Minibinder design against a SpoU-type tRNA/rRNA methyltransferase

The site on this SpoU-type tRNA/rRNA methyltransferase domain protein, from the bacterial candidate phyla, posed a problem of mixed chemistry. It consisted largely of loops, with an aromatic ring set among arginines, a lysine, small polar residues and aspartates. A binder had to cover the ring while finding partners for flexible charged groups that water already solvates well.

None of these binders was made or assayed, and every structure and binding effect described here is a computed prediction.

Target sequence: MSERVILVLHNIRSVYNVGSIFRTADAAGVEKVYLCGYTPAPLDRFGAPRKDLAKVALGAEKTIPWVQVKTLASAIKQLKKENYLVAAVEQDKNSTPLFSYKPPKKLALVLGNEVRGLSKSSLKLCDVVLEIPMRGHKESLNVSVAAGIAMFALNA

Starting binder sequence: DKEYKKKIKKILKAFKKKLKKAEKVVKKMKKNGDKDAELKDKIIKELEEIIDPLIKILEDVDDEELKEEIYSYLEMALDLVDELKQ

Predicted structure:
Amino acid sequence: MSERVILVLHNIRSVYNVGSIFRTADAAGVEKVYLCGYTPAPLDRFGAPRKDLAKVALGAEKTIPWVQVKTLASAIKQLKKENYLVAAVEQDKNSTPLFSYKPPKKLALVLGNEVRGLSKSSLKLCDVVLEIPMRGHKESLNVSVAAGIAMFALNA
Amino acid sequence: DKEYKKKIKKILKAFKKKLKKAEKVVKKMKKNGDKDAELKDKIIKELEEIIDPLIKILEDVDDEELKEEIYSYLEMALDLVDELKQ
């Protein structure tokens, strides 16, 4: 199990998904959240709190450190400099099953857009792609649910 | 390369102009407490017509400076959509 987990939220569109992820991240003991691309932050572009994000996050957005980084490449560069292994959570041909993966002590988990997921170029920036097995008829999970599963499965 | 970046910057300039115009309208609506649902829906549709192409361009661009500019326009557009939906 990982001892230090960082989340990287890349191009998530919904403030409600981001807020839900913050709430779950607090419960899971996540160290920090990177907000990449057009992912909304707890503060808007004027520095004011986003009320709808705060409503869902229930204060977790104030207790968990976060940082905005414009590009995924820049965020990954910073994380690798700090010796984090970078894992995407996605469906992919070359994925490793999430629940059989033995994570390193320092792990960064990358979650992508609600509809498009992570692009091929984004996946290439990551060290490994982890897949949540789908056993029913549904082909995908809501990003906040996928984040929750990954956080609790991999964080010690 | 040079020609491609020039074309993209021209497109981005046009989108920036449309975004600034939309921001002025949304500011007015918010200030006046305007609840015209039909107008809100029209402006949201216009913003989505900016958002969708910007996302597509972003998928094809490797230049980090262009990516940062596109992300800033997307942030503005998405914020305006959220304000209209409140």

The starting design was a three-helix protein of 86 residues. Its Ile55, Leu58, Tyr71, Leu74 and Leu78 gathered around the target's Tyr38. Acidic binder residues formed salt bridges nearby: Glu23 with Arg45, Glu48 with Arg13, Glu59 with Arg116, and Asp79 with Arg45 and Arg50. Each variant was built on the best design so far, called the working design, and compared with it. All mutations were in the binder.

Variant 1. Ile51Asp replaced a helix 2 residue that only grazed the target's Arg13. The variant was predicted to bind worse, and no reliable bound arrangement emerged. A carboxylate near an arginine might look attractive, but the isoleucine may have been supporting the binder's own helix packing, a job that a short, charged side chain does poorly.

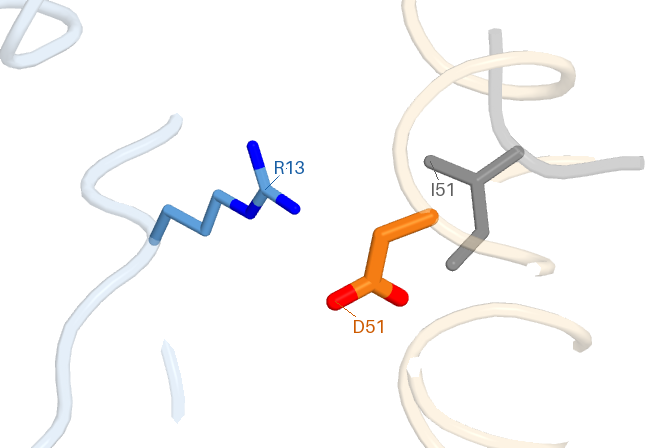
Ile51Asp beside the target's Arg13, with the old side chain in gray, the new one in orange and target residues in blue. The close-ups each come from a single predicted structure, whose polar contacts are dashed; the description keeps to bonds found in a majority of the models.

Variant 2. Leu78Val changed a helix 3 residue that lay against the target's Arg13 and Tyr38. The result was a predicted loss, with the binder's placement left uncertain. Valine is nonpolar but one carbon smaller, and it may have fallen short of filling the space by the ring and the arginine.

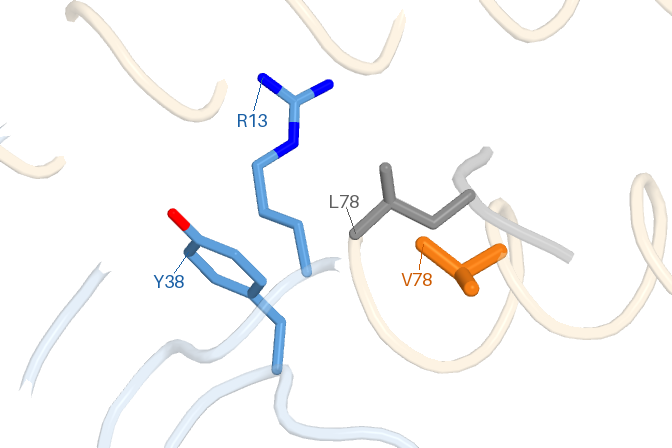
Leu78Val with the target's Arg13 and Tyr38.

Variant 3. Asp82Asn removed a charge from helix 3, at a residue that made marginal contact with the target's Val15. It ranked about level with the working design and was not kept. The asparagine brushed Val15 and Arg50, suggesting that this peripheral position contributed little in either form at this stage.

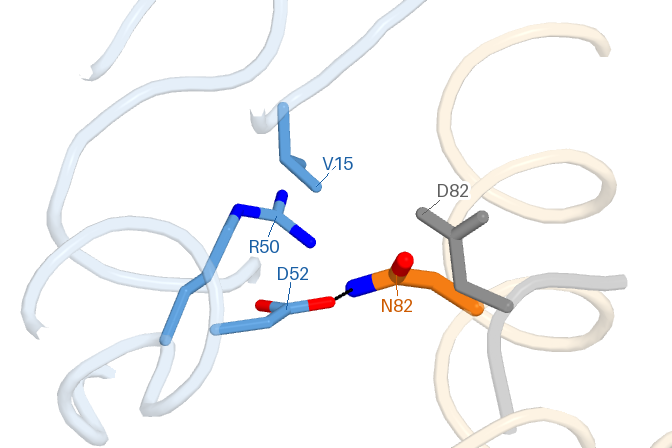
Asp82Asn with the target's Val15, Arg50 and Asp52.

Variant 4. Leu58Met altered a helix 2 residue that rested on the target's Tyr38. This mutation was expected to hurt, and the complex could not be modelled with confidence. Methionine preserves nonpolar character, so its greater length or flexibility was the more likely difficulty.

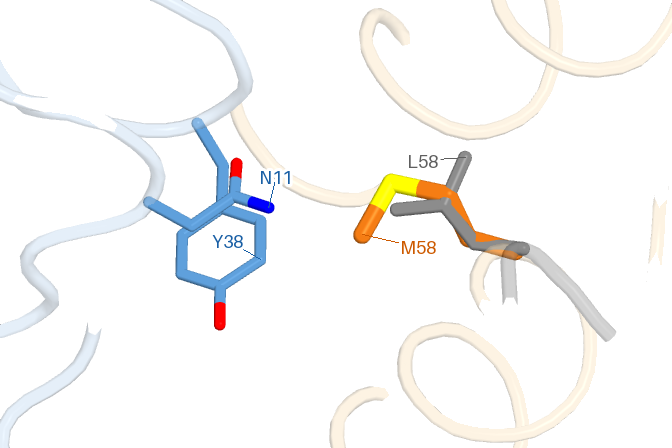
Leu58Met with the target's Asn11 and Tyr38.

Variant 5. Leu78Asn put an amide where leucine had met the target's Arg13 and Tyr38. It was inferior by the score and gave no dependable binding geometry. Asparagine resembles leucine in outline, but burying its polar end probably cost hydration without supplying an equivalent nonpolar surface.

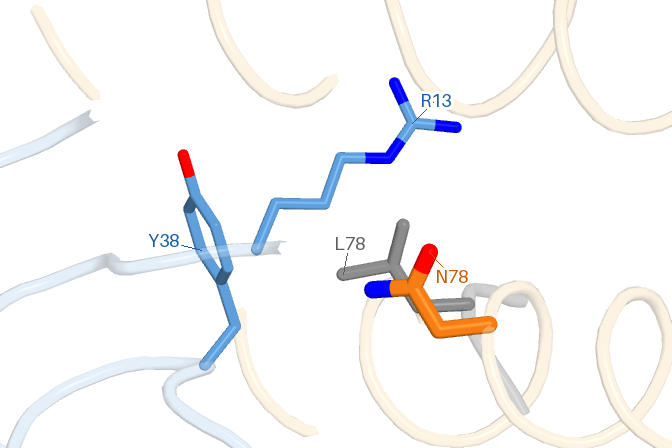
Leu78Asn with the target's Arg13 and Tyr38.

Variant 6. Leu58Phe introduced an aromatic ring in place of the leucine touching the target's Tyr38. The variant ranked lower, without a trustworthy model of the complex. Two rings can pack well together when there is room, but this result and the methionine one suggested little space for a larger residue.

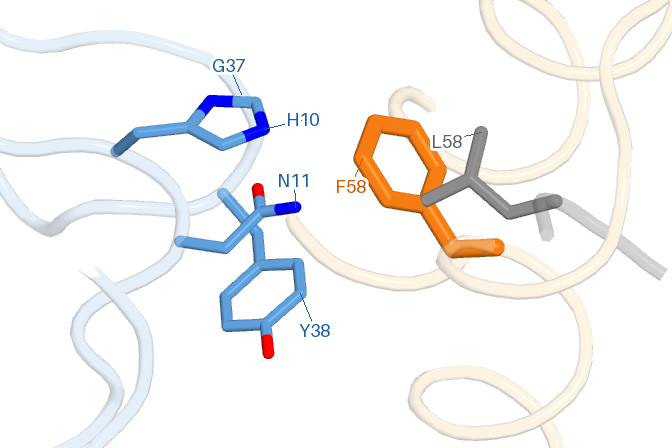
Leu58Phe with the target's His10, Asn11, Gly37 and Tyr38.

Variant 7. Leu74Phe enlarged a helix 3 residue that also bore on the target's Tyr38. Binding was predicted to be worse, and the binder had no well-defined position on the target. Crowding near the tyrosine was a plausible cause, although no other substitution was tried here.

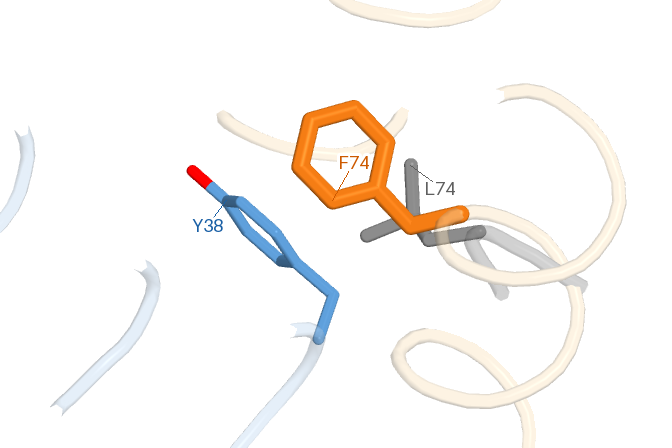
Leu74Phe and the target's Tyr38, with the two designs superimposed.

Variant 8. Ile51Phe exchanged the isoleucine at the fringe of the target's Arg13 for an aromatic residue. A predicted loss followed, with no convincing docked structure. Hydrophobicity alone was apparently insufficient, and the position may have depended on isoleucine's compact shape.

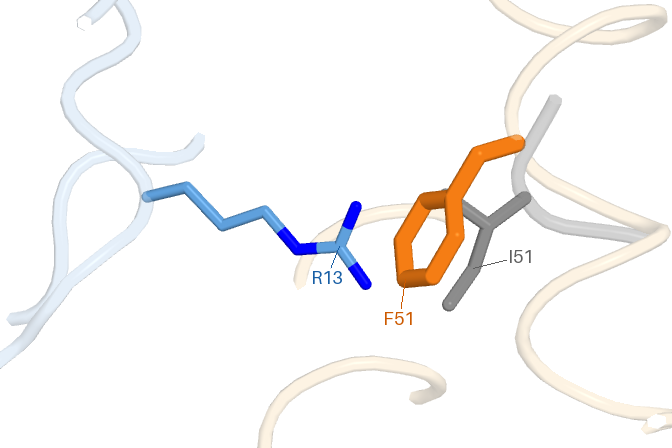
Ile51Phe and the target's Arg13, with the two designs superimposed.

Variant 9. Lys67Thr shortened and neutralized a helix 3 residue that scarcely reached the target's Thr71. The ranking was essentially unchanged, and the working design was retained. Threonine made the same glancing contact, consistent with an edge position where neither length nor charge mattered much.

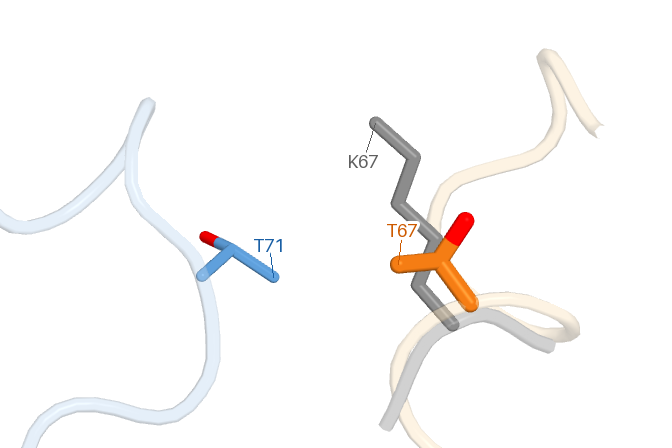
Lys67Thr with the target's Thr71.

Variant 10. Ile51Gln placed a neutral polar side chain at the isoleucine that lightly touched the target's Arg13. It ranked lower, and its binding mode was unresolved. Acidic, aromatic and amide replacements had now all fared worse. The faint target contact did not explain this sensitivity, which may have reflected packing within the binder.

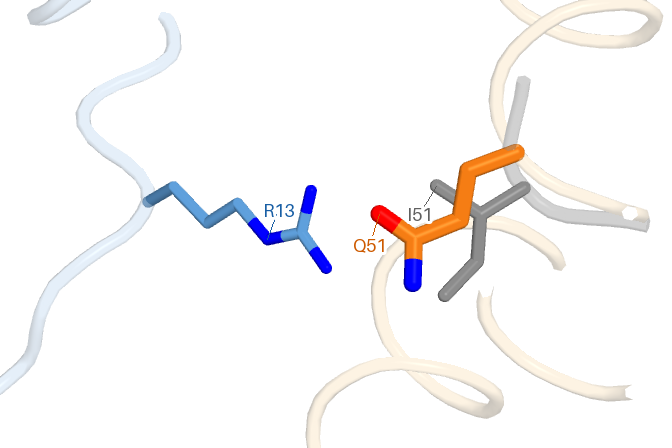
Ile51Gln and the target's Arg13, with the two designs superimposed.

Variant 11. Leu78Ile swapped the leucine against the target's Arg13 and Tyr38 for its isomer. This variant was predicted to bind better and became the working design. Isoleucine touched the same two residues, so the contacts alone did not account for the gain. It may have fitted more closely, keeping the nonpolar volume that valine lacked while branching nearer the backbone than leucine.

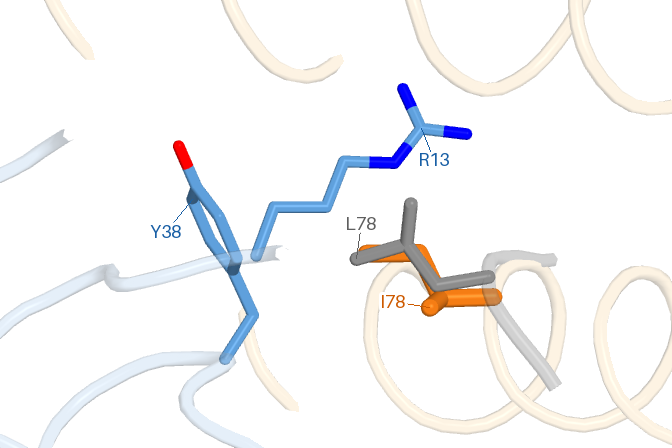
Leu78Ile with the target's Arg13 and Tyr38.

Variant 12. Leu58Thr put a small hydroxyl-bearing residue where leucine had packed against the target's Tyr38. It produced a large predicted gain and was carried forward with Ile78. The threonine had no persistent target contact. Elsewhere, the binder's Glu75 gained a salt bridge to Arg50, while its Tyr71 lost a hydrogen bond to Asn11. Taken with the methionine and phenylalanine results, this suggested that less bulk at position 58 let the surrounding interface settle more favorably.

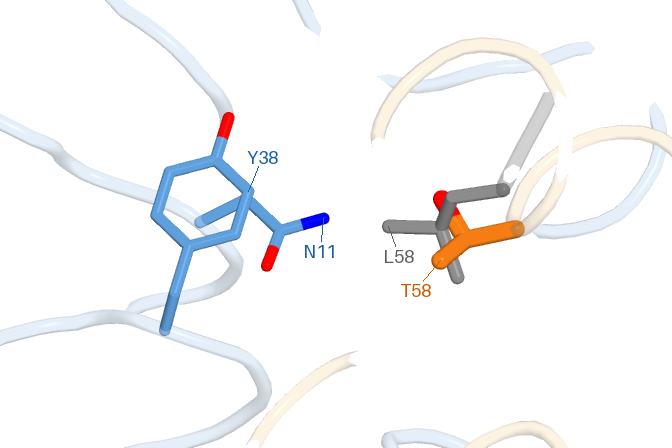
Leu58Thr with the target's Asn11 and Tyr38.

Variant 13. Asp79Glu added a methylene group to the helix 3 acid that paired with the target's Arg45 and Arg50. It was superior by the score and joined Ile78 and Thr58 in the working design. Glutamate gave up Arg50 but kept the Arg45 salt bridge, hydrogen-bonded to that residue's backbone, and packed against Asp44 and Arg45. The binder's Lys27 now touched Phe46, its Tyr71 regained the bond to Asn11, and its Glu75 lost the Arg50 bridge while gaining a hydrogen bond to Gln68. The longer reach probably secured the Arg45 loop well enough to offset the nearby like charge of Asp44.

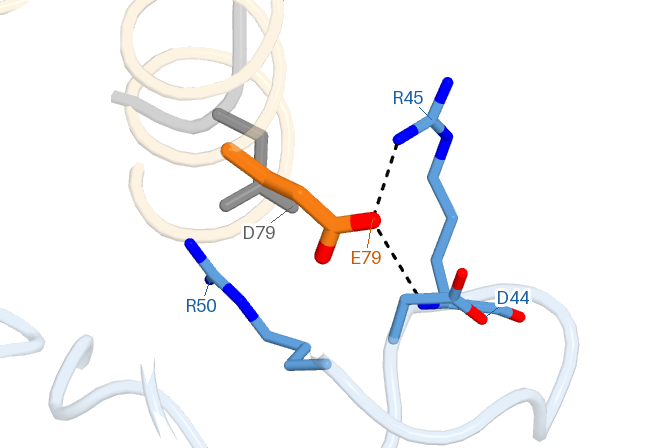
Asp79Glu with the target's Asp44, Arg45 and Arg50.

Variant 14. Ile78Gly removed the side chain lying against the target's Arg13 and Tyr38. The variant ranked far lower. Glycine held no steady contact, and the binder adopted a different orientation. Losing the nonpolar packing was the likely cause, perhaps compounded by glycine's tendency to weaken a helix.

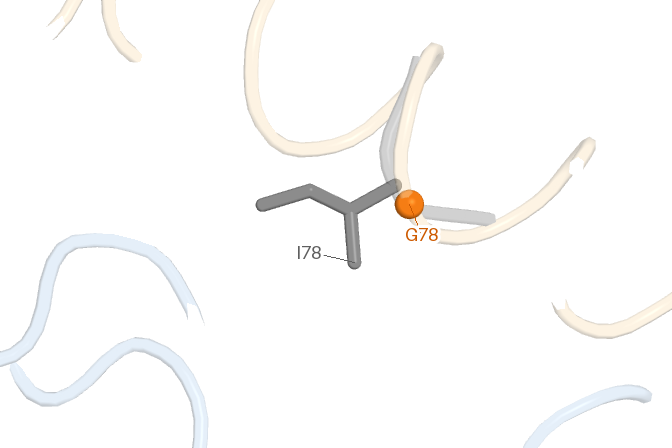
Ile78Gly with the two designs superimposed and no target residue near enough to be drawn.

Variant 15. Ile78His substituted a polar ring for the isoleucine contacting the target's Arg13 and Tyr38. It was predicted to bind much worse. Histidine still touched both and added a hydrogen bond to Arg13. The binder's Asp82 also paired with Arg13, its Glu68 reached Thr71, and its Glu75 met Tyr38. However, the binder lost the bridge from Glu48 to Arg13, the packing of Ile55 on Tyr38, and the bond from Tyr71 to Asn11. The ring seemed to gain contacts at the expense of a better overall fit.

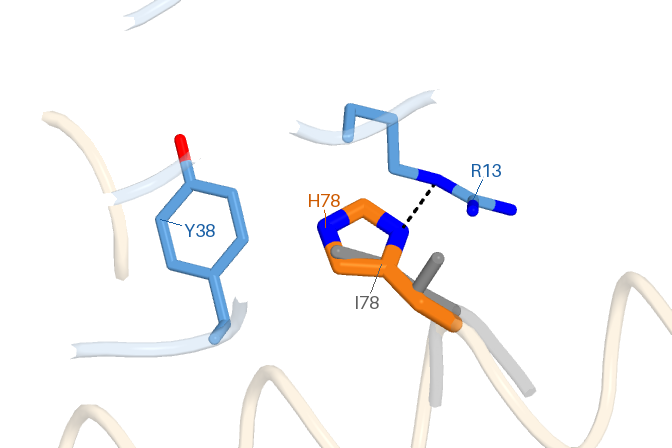
Ile78His with the target's Arg13 and Tyr38.

Variant 16. Glu75Asp shortened a helix 3 acid that hydrogen-bonded to the target's Gln68 and formed a salt bridge with Lys70. The mutation was expected to hurt greatly. The binder sat differently, with aspartate pairing with Arg13, hydrogen-bonding to Tyr38 and touching Arg116. Since the charge was unchanged, the shorter side chain probably could not reach the partners that had supported the earlier arrangement.

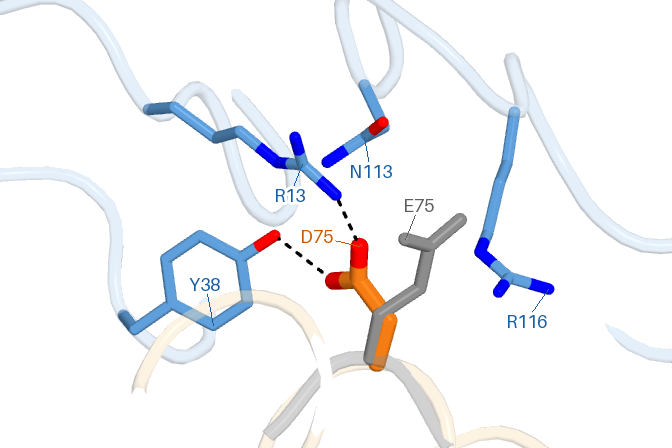
Glu75Asp with the target's Arg13, Tyr38, Asn113 and Arg116, the two designs superimposed.

Variant 17. Glu23Gln neutralized the helix 1 residue that formed a salt bridge with the target's Arg45. The predicted loss was large. Glutamine made no lasting target contact, and the binding orientation changed. Because the two side chains are nearly the same size, the negative charge appeared to be what anchored this part of the binder.

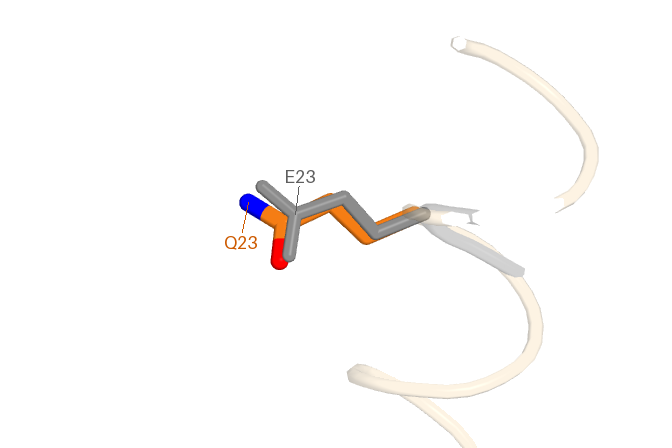
Glu23Gln with the two designs superimposed and no target residue within drawing range.

The best design overall was variant 13, carrying Leu58Thr + Leu78Ile + Asp79Glu. It ranked far higher than the starting design, and its interface was predicted with confidence.

Final binder sequence: DKEYKKKIKKILKAFKKKLKKAEKVVKKMKKNGDKDAELKDKIIKELEEIIDPLIKITEDVDDEELKEEIYSYLEMAIELVDELKQ

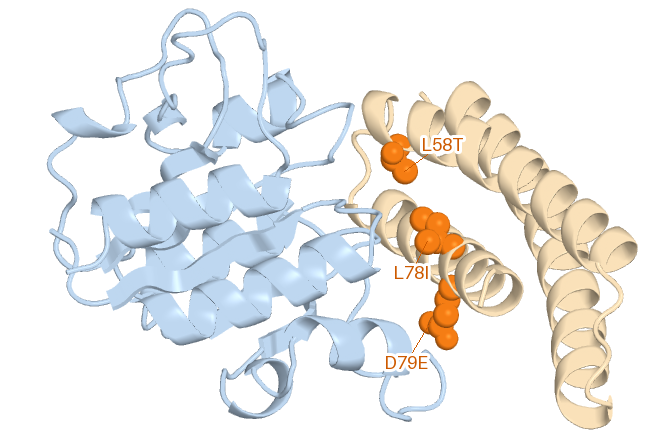
The whole final complex, with the target in pale blue, the binder in pale orange and the side chains that differ from the start as orange spheres.

The predictions favored a closely fitted nonpolar patch around the target's Tyr38, formed by the binder's Ile55, Tyr71, Leu74 and Ile78. Isoleucine was the best residue tried at position 78, where smaller or polar replacements ranked lower. Position 58 favored the small threonine, and Ile51 was best left alone despite its slight contact. Added bulk at positions 51, 58 and 74 was disfavored.

Around that patch, the predictions favored acids of the proper length: Glu23 and Glu79 for the target's Arg45, and Glu75 for its Gln68 and Lys70. Neutralizing Glu23 and shortening Glu75 were both changes to avoid. The binder's Glu48, Glu59 and Glu83 also paired with Arg13, Arg116 and Arg45, respectively, although none was varied. Positions 67 and 82 each tolerated one substitution in the starting design, but Asp82 formed a salt bridge with Arg50 in the final model and may have become less free to change.